Binder variants for an SseB N-terminal domain-containing protein

The target was an SseB protein N-terminal domain-containing protein from Desulfuromonadia, possibly a single domain of it.

Target sequence: MTELDQALVPLRQSPRDHKSQANYFDLFLNSTFFVPILHVEHVTGADAEVAAEDVLPLILEVDGNDYMLLFDNKERLHAWAKAEVESVEVPGYVLAATTQPPLHWALNVGTEYTKQFIPEEIAWLKDSVEQCNAEAAGETEERIQ

Starting minibinder sequence: QRYAKILEKRAEEKGPGPAVEESESPALKEAVDAWLNGKGPPKEIKILNPKKYPSLLAAIRYYANQ

Predicted complex (target, then binder):
């Protein structure tokens, strides 16, 4: 049971509670996640001439929605995949800063601590990261003097 | 705790961020359960043209080369 799992419990009990939500999101943004990847030769519709070094994140289209899978650790990833699958470890704040709608995230699928993030939640996280970075940049300039 | 101050501040000023009271899409849950039970793992995963998610793709590739 991870810290992020522990933070999910009160958020599920009271989804509109500001403190539970902020705590969960803060832990997410400060954590790193394994994103399953595929090489281009395994992708239907990709050009056959694309370099084998090109990697793509695993995105599932389900019922008209796009979901990128994320896992707290490789054990959860491999348990879901039932195989060792290549992955990339990416910070949560990077995922938030770079994910655009209409992409969803599906975290820790196959566990009891799974959470789906809708595009509106991801946008909230992205805006929070941007505002935090802007405040840090202002503080840094003051310290340099 | 790096983001805790900004998250709490934004919640106080604008109300909480979007709250999805429903946990999971039933369709996603069904697809994941089918995969876990070996009944139909996706043999084809359609990854849309990279231009649909260009910033994310760039980030994934950056971290893949670390």
């Amino acid at each position: 049971m991870t810290e992020l799992d522990q933070a999910l419990v009160p958020l599920r009990q009271s989804p509109r509670d500001h403190k539970s939500q902020a705590n969960y999101f803060d832990l997410f943004l400060n954590s790193t996640f394994f994103v399953p990847i595929l090489h281009v030769e395994h992708v239907t519709g990709a050009d056959a001439e694309v370099a084998a070094e090109d990697v793509l994140p695993l995105i599932l289209e389900v019922d008209g929605n796009d979901y990128m899978l994320l896992f707290d650790n490789k054990e959860r990833l491999h348990a879901w995949a039932k195989a060792e699958v290549e992955s990339v470890e990416v910070p949560g704040y990077v995922l938030a800063a770079t994910t655009q709608p209409p992409l969803h995230w599906a975290l820790n699928v196959g566990t009891e601590y799974t959470k789906q993030f809708i595009p509106e939640e991801i946008a909230w996280l992205k805006d929070s990261v941007e505002q935090c970075n802007a405040e840090a940049a202002g503080e840094t300039e003051e310290r340099i003097q | 705790q790096r983001y805790a101050k900004i998250l709490e501040k934004r919640a106080e000023e604008k109300g909480p961020g979007p709250a999805v009271e429903e946990s999971e899409s039933p369709a996603l849950k069904e697809a994941v359960d089918a995969w876990l039970n070996g009944k139909g793992p996706p043999k084809e995963i359609k990854i849309l043209n990279p231009k649909k998610y260009p910033s994310l793709l760039a980030a994934i590739r950056y971290y893949a080369n670390q």

All structures and effects on binding described here were predicted by computation, and none was measured.

The E24D edit left predicted affinity about the same as that of the starting design. Glu24, in the binder loop between helices 2 and 3, had rested against target Gln116, which the shorter aspartate hardly reached. That packing apparently mattered little in this setting. The parent sequence, meaning the best design so far, changed only when an edit improved on it, so Glu24 stayed.

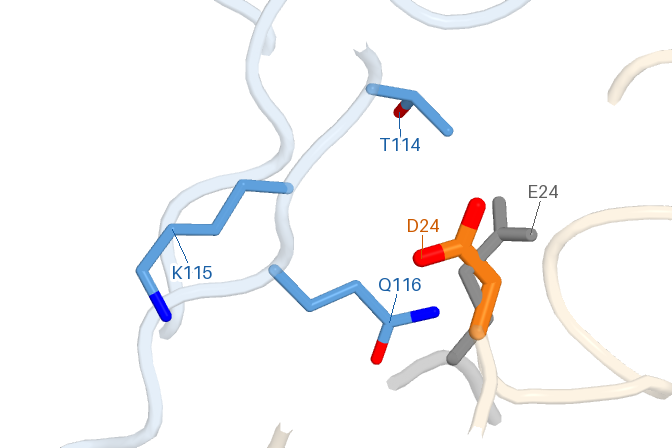
E24D near target Thr114, Lys115 and Gln116, with the old side chain in gray, the new one in orange and target residues in blue. Dashes in these pictures mark polar contacts in a single prediction; the description keeps to bonds found in a majority of the models.

E21Q, in binder helix 2, was predicted to neither strengthen nor weaken binding and was set aside. Glu21 had formed a salt bridge with target Arg16, whereas the neutral glutamine found no consistent partner. Hydrogen bonds from the backbone of binder Gly17 and Pro18 to target Gln21 also disappeared. These polar interactions may have offered little over contact with water.

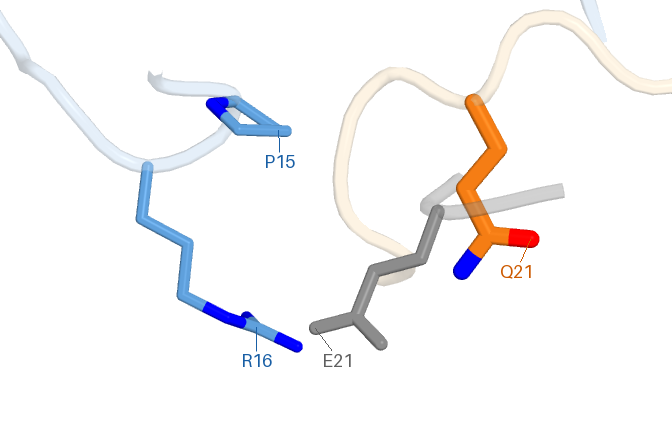
E21Q beside target Pro15 and Arg16.

With P18K, predicted affinity increased, and the variant became the parent sequence. Pro18, near the start of binder helix 2, had lain against target Glu120, Glu121 and Trp124, with a backbone hydrogen bond to target Gln21. Lysine only grazed target Arg16, so its own contacts did not explain the gain. Elsewhere, binder Leu7 reached target Leu29, binder Ala11 and Glu12 engaged target His18, and binder Pro16 moved from His18 to target Gln21, Phe25 and Trp124. Replacing the rigid proline may have let this region settle differently.

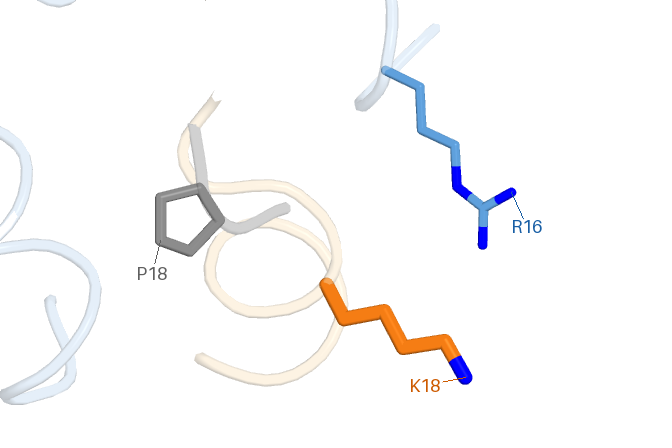
P18K near target Arg16, with the old binder laid onto the new pose.

The Y3L variant was a poorer predicted binder than its parent and was dropped. From binder helix 1, Tyr3 had spanned target Leu29, Asn30, Tyr93, Val129 and Cys132, while its backbone bonded to target Asp26. Leucine retained only Leu29 and Cys132, and the backbone hydrogen bond from binder Ala4 to Asp26 was lost too. The smaller side chain probably could not fill a site suited to a broad aromatic ring.

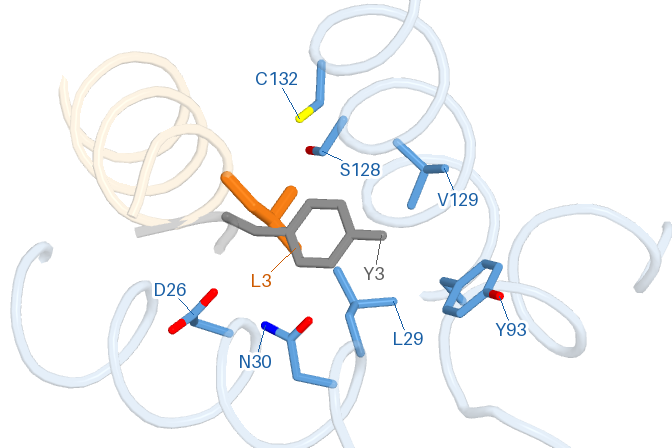
Y3L among target Asp26, Leu29, Asn30, Tyr93, Val129 and Cys132.

P16I was expected to enhance affinity, and it joined P18K in the parent sequence. In the binder loop after helix 1, isoleucine kept the proline's contacts with target Gln21, Phe25 and Trp124, extended to target Glu121 and added a backbone hydrogen bond to Gln21. Binder Ala11 also came against Gln21. A branched hydrocarbon plausibly suited the aromatic patch, and isoleucine has the backbone NH that proline lacks, so both packing and hydrogen bonding may have contributed.

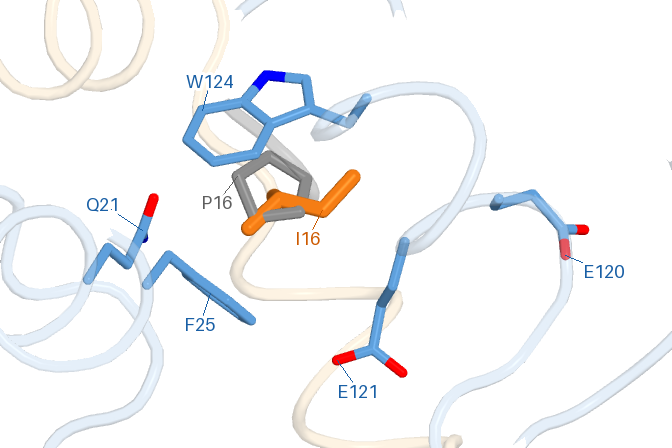
P16I with target Gln21, Phe25, Glu120, Glu121 and Trp124.

G17M was predicted to weaken binding greatly and was not kept. Gly17 began binder helix 2, in faint contact with target Pro15, Arg16 and Gln21. Methionine merely brushed Arg16, while binder Glu8, Ala11 and Val20 lost their packing against target Ala22, Gln21 and Phe25, respectively. Losses on both sides of the edit suggested that glycine allowed a close approach or backbone shape that a long side chain disturbed.

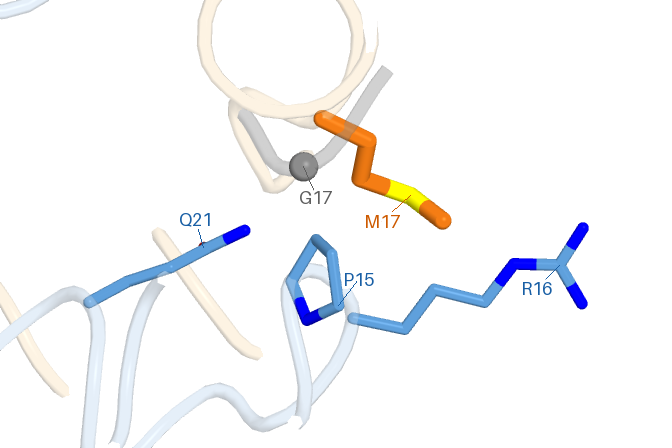
G17M beside target Pro15, Arg16 and Gln21.

After E24R, predicted affinity decreased, so the glutamate was retained. In this parent sequence, binder Glu24 lay against target Gln116 and hydrogen bonded to both its backbone and its side chain. Arginine made only glancing contact with Gln116 and target Arg12, and new hydrogen bonds from binder Ser23 to target Lys115 and Glu121 did not compensate. Since aspartate had been tolerated earlier, the trouble may have been a long, positive side chain near basic target residues.

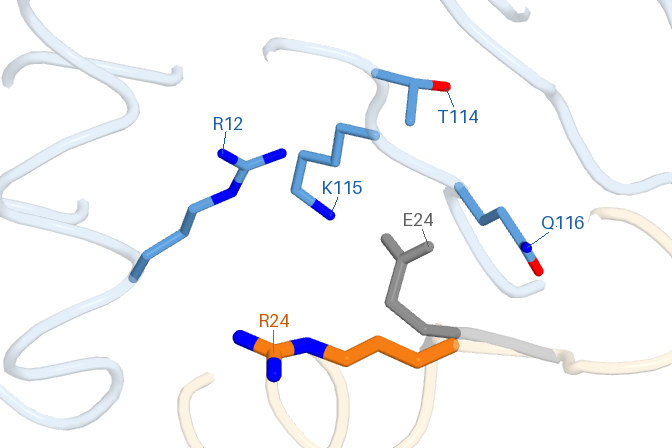
E24R near target Arg12, Thr114, Lys115 and Gln116.

The Y53G variant was expected to bind about as well as its parent and was not adopted. Tyr53, in the binder loop before helix 4, had covered target Ile59, Pro102 and Leu103 and hydrogen bonded to target Asp66. Glycine gave up all of this, and the salt bridge from binder Lys52 to Asp66 went as well. However, binder Glu44 and Lys46 gained backbone hydrogen bonds with target Glu61 and Ile59, so better strand pairing may have offset the missing ring.

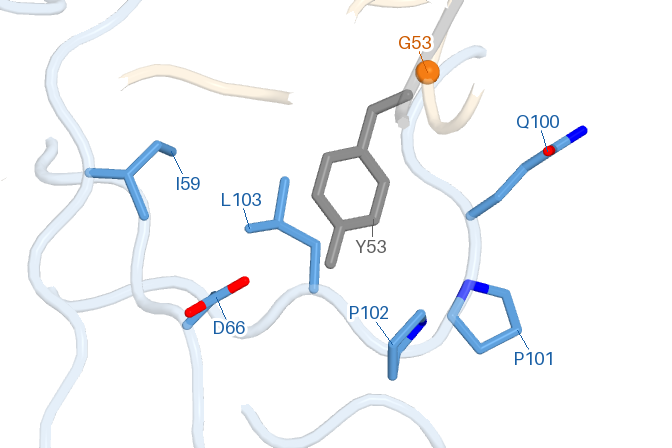
Y53G with target Ile59, Asp66, Pro102 and Leu103.

G17R gave a far poorer predicted binder and was discarded. Arginine lost the glycine's light contacts with target Pro15, Arg16 and Gln21 and formed no stable ones of its own. Backbone hydrogen bonds from binder Ala11 to target His18 and from binder Ile16 to target Gln21 also vanished. Repulsion from Arg16 was possible, but neutral methionine had also fared very badly, making bulk or backbone geometry the likelier shared cause.

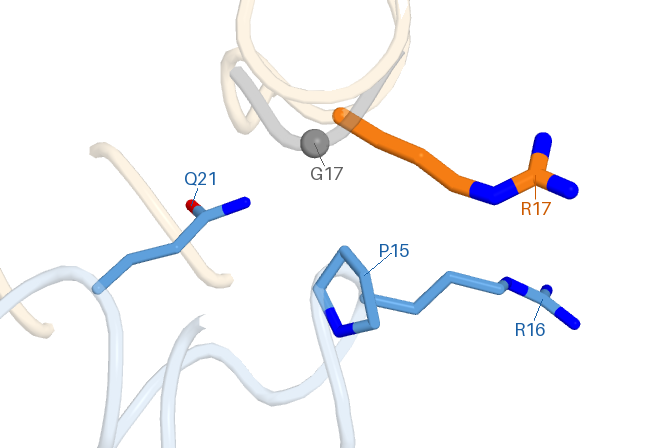
G17R beside target Pro15, Arg16 and Gln21.

R10E, in binder helix 1, was expected to reduce affinity and was not carried forward. Arg10 had stretched along target Trp124, Asp127 and Ser128, forming a salt bridge with Asp127 and hydrogen bonds to Ser128 and the Trp124 backbone. Glutamate still touched Trp124 and bonded to Ser128, but it lost the backbone bond and put a negative charge beside Asp127. Turning attraction into repulsion probably accounted for much of the decline.

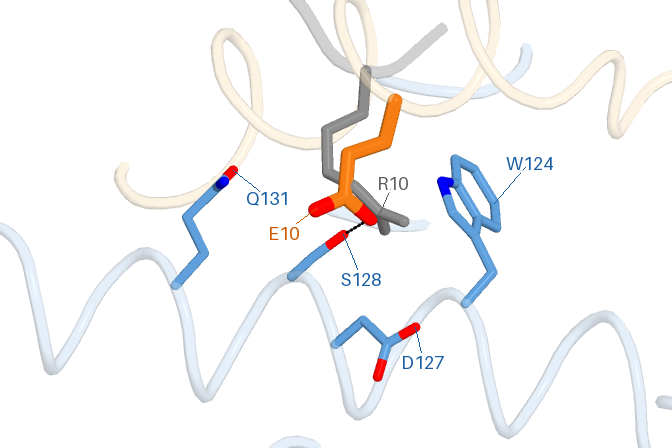
R10E with target Trp124, Asp127, Ser128 and Gln131.

The K18Y variant was expected to be a weaker binder, and Lys18 stayed. Both side chains only skimmed target Arg16, with tyrosine also brushing target Glu120, so direct contacts explained little. Binder Ile16 lost its packing against target Gln21, as did binder Glu8 against target Ala22. As with the earlier replacement of proline, position 18 seemed to act through the placement of nearby binder residues.

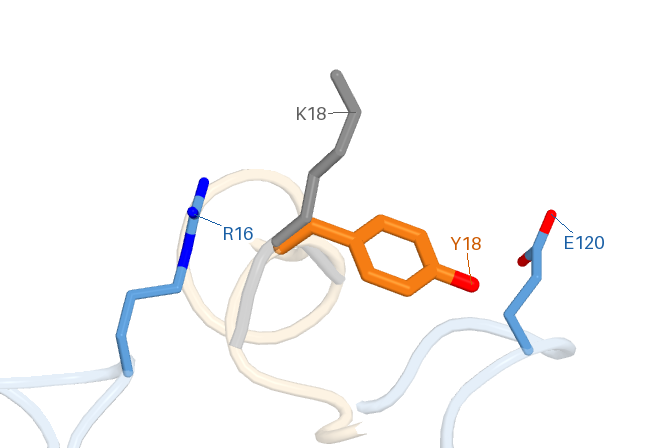
K18Y near target Arg16 and Glu120.

I47P was predicted to strengthen binding and entered the parent sequence alongside P16I and P18K. In the binder's strand, Ile47 had contacted target Leu58, whereas proline sat against target Leu56. Binder Glu44 gained a backbone hydrogen bond with target Glu61, binder Ile45 reached target Trp80, and binder Leu28 met target Leu60, although some packing elsewhere was lost. Proline often disrupts strands, but here its restricted backbone may have helped align the preceding residues with the target's strand.

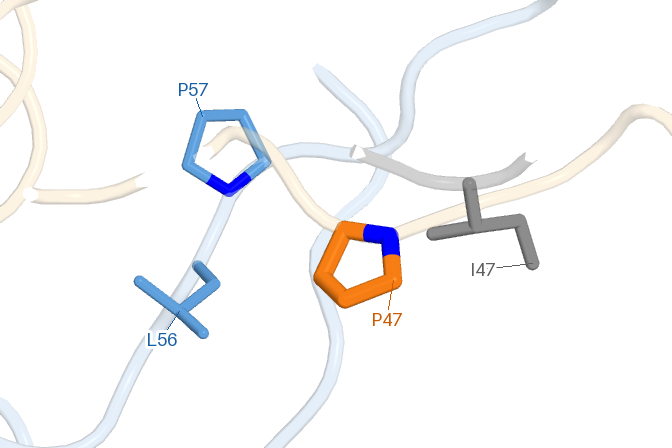
I47P beside target Leu56 and Pro57, with the old binder laid onto the new pose.

With A19G, predicted affinity decreased sharply, and the edit was rejected. Ala19 in binder helix 2 had nestled against target Ile118 and Glu120, while glycine made no lasting contact. Binder Ala11 and Ile16 also lost their hold on target Gln21. Removing the methyl group probably both left a gap and loosened the helix, since glycine favors helical structure much less than alanine does.

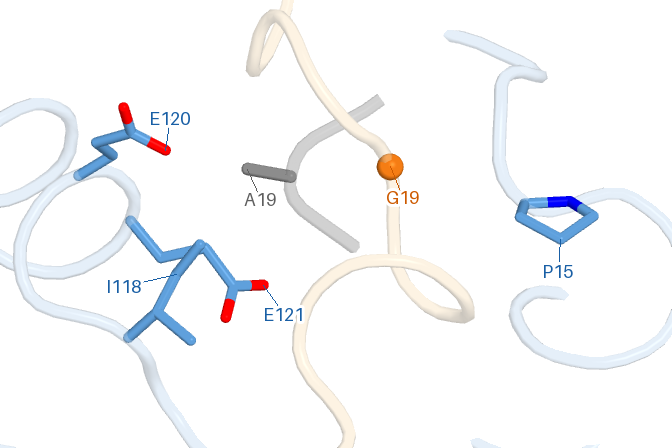
A19G among target Pro15, Ile118, Glu120 and Glu121.

N65D made no appreciable difference to predicted affinity, and the parent sequence stood. Asn65, toward the end of binder helix 4, had only marginal contact with target Ala52, and aspartate had no regular partner. The position appeared too peripheral for the added charge to matter.

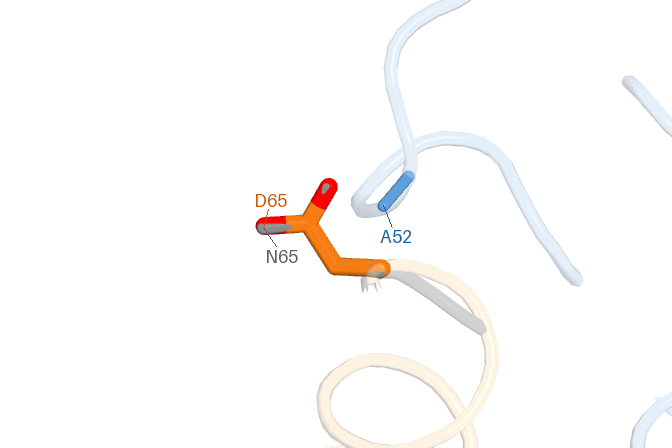
N65D near target Ala52.

The V20I variant was a comparable predicted binder and was not taken up. Val20 in binder helix 2 already fitted against the nonpolar target residues Leu11, Pro15 and Phe25. Isoleucine preserved those contacts and also reached target Gln21. The site evidently had room for another carbon, though valine seemed to cover the useful surface already.

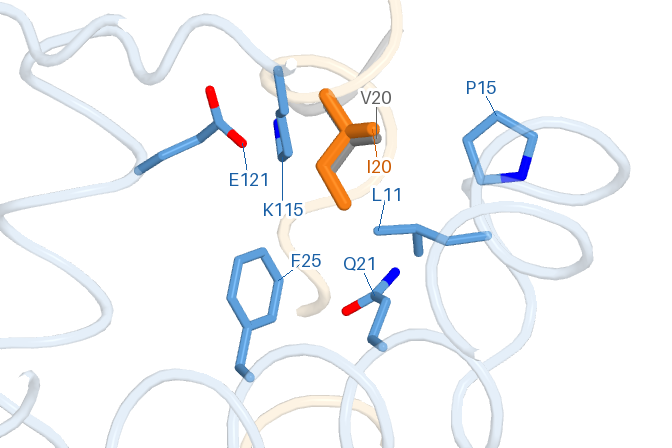
V20I with target Leu11, Pro15, Gln21 and Phe25.

R61I was expected to leave affinity essentially unchanged, so Arg61 remained. From binder helix 4, the arginine had lain along target Glu53 and Val55 and hydrogen bonded to their backbones. Isoleucine scarcely reached Val55. Binder Ile60 gained contact with target Val35, while binder Glu24 lost part of its hold on target Gln116. Either the arginine's bonds were worth little or the new packing balanced the losses.

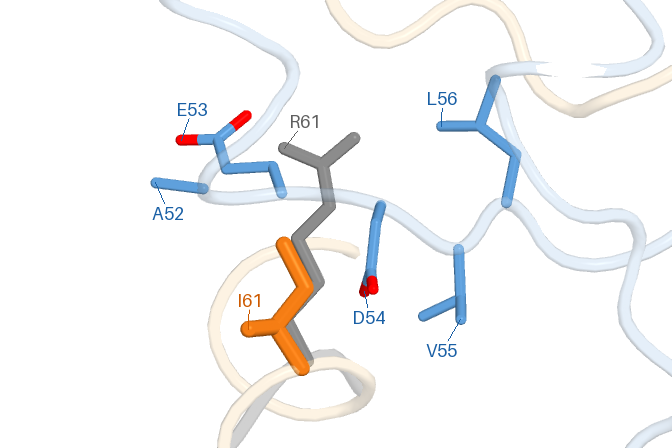
R61I beside target Glu53, Asp54, Val55 and Leu56.

For I45L, predicted binding held steady, and the edit was left out. Ile45 in the binder's strand had touched target Leu58, Leu60 and Trp80, of which leucine kept only Trp80. Far from the edit, binder Glu8 regained contact with target Ala22. The exact branching at position 45 appeared unimportant, at least with a hydrophobic group still against the tryptophan.

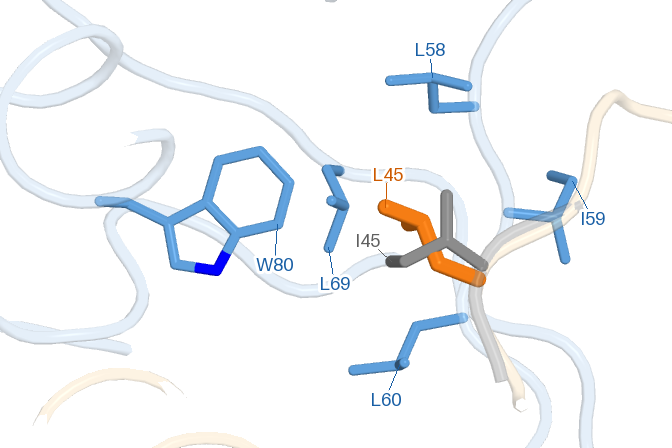
I45L among target Leu58, Ile59, Leu60, Leu69 and Trp80.

E44K had no clear effect on predicted affinity and did not enter the parent sequence. Glu44, just before the binder's strand, had leaned on target Glu61 and paired with it backbone to backbone. Lysine lost the packing but kept the hydrogen bond. The charge reversal was probably tolerated because the main chain supplied the useful interaction.

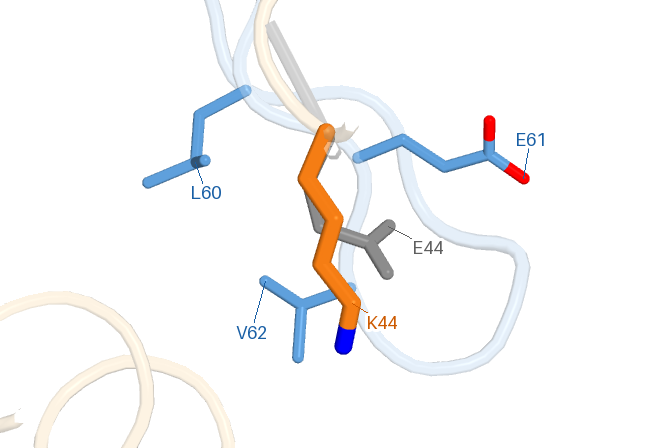
E44K near target Leu60, Glu61 and Val62.

The best design overall carried P16I, P18K and I47P. It was expected to be a far stronger binder than the starting design, and its interface was modelled with confidence.

Final sequence: QRYAKILEKRAEEKGIGKAVEESESPALKEAVDAWLNGKGPPKEIKPLNPKKYPSLLAAIRYYANQ

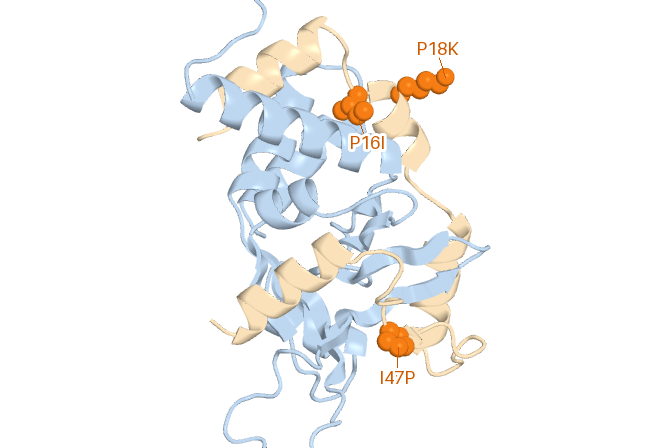
The whole final complex, with the target in pale blue, the binder in pale orange and side chains that differ from the start as orange spheres.

Taken together, the predictions favored a close fit of binder helices 1 and 2 against the target surface around Gln21, Phe25, Leu29 and Trp124. On the binder, they preferred the large aromatic tyrosine over leucine at position 3, a positive arginine at 10 facing target Asp127, and a branched hydrophobic residue at 16. Gly17 and Ala19 were the most sensitive positions tested, despite their small size. Lysine did better than proline or tyrosine at 18, either valine or isoleucine served at 20, and an acidic residue suited position 24 beside target Gln116.

Along the target strand from Leu56 to Glu61, the predictions favored proline at binder position 47, with backbone pairing nearby, and accepted either isoleucine or leucine at 45 against target Trp80. Binder positions 21, 44, 53, 61 and 65 each tolerated the one substitution tried, though these edits were never combined. The changes to avoid, by predicted affinity, were long side chains at 17 and glycine at 19 above all, followed by loss of the ring at 3, tyrosine at 18, and charge reversal at 10 or 24.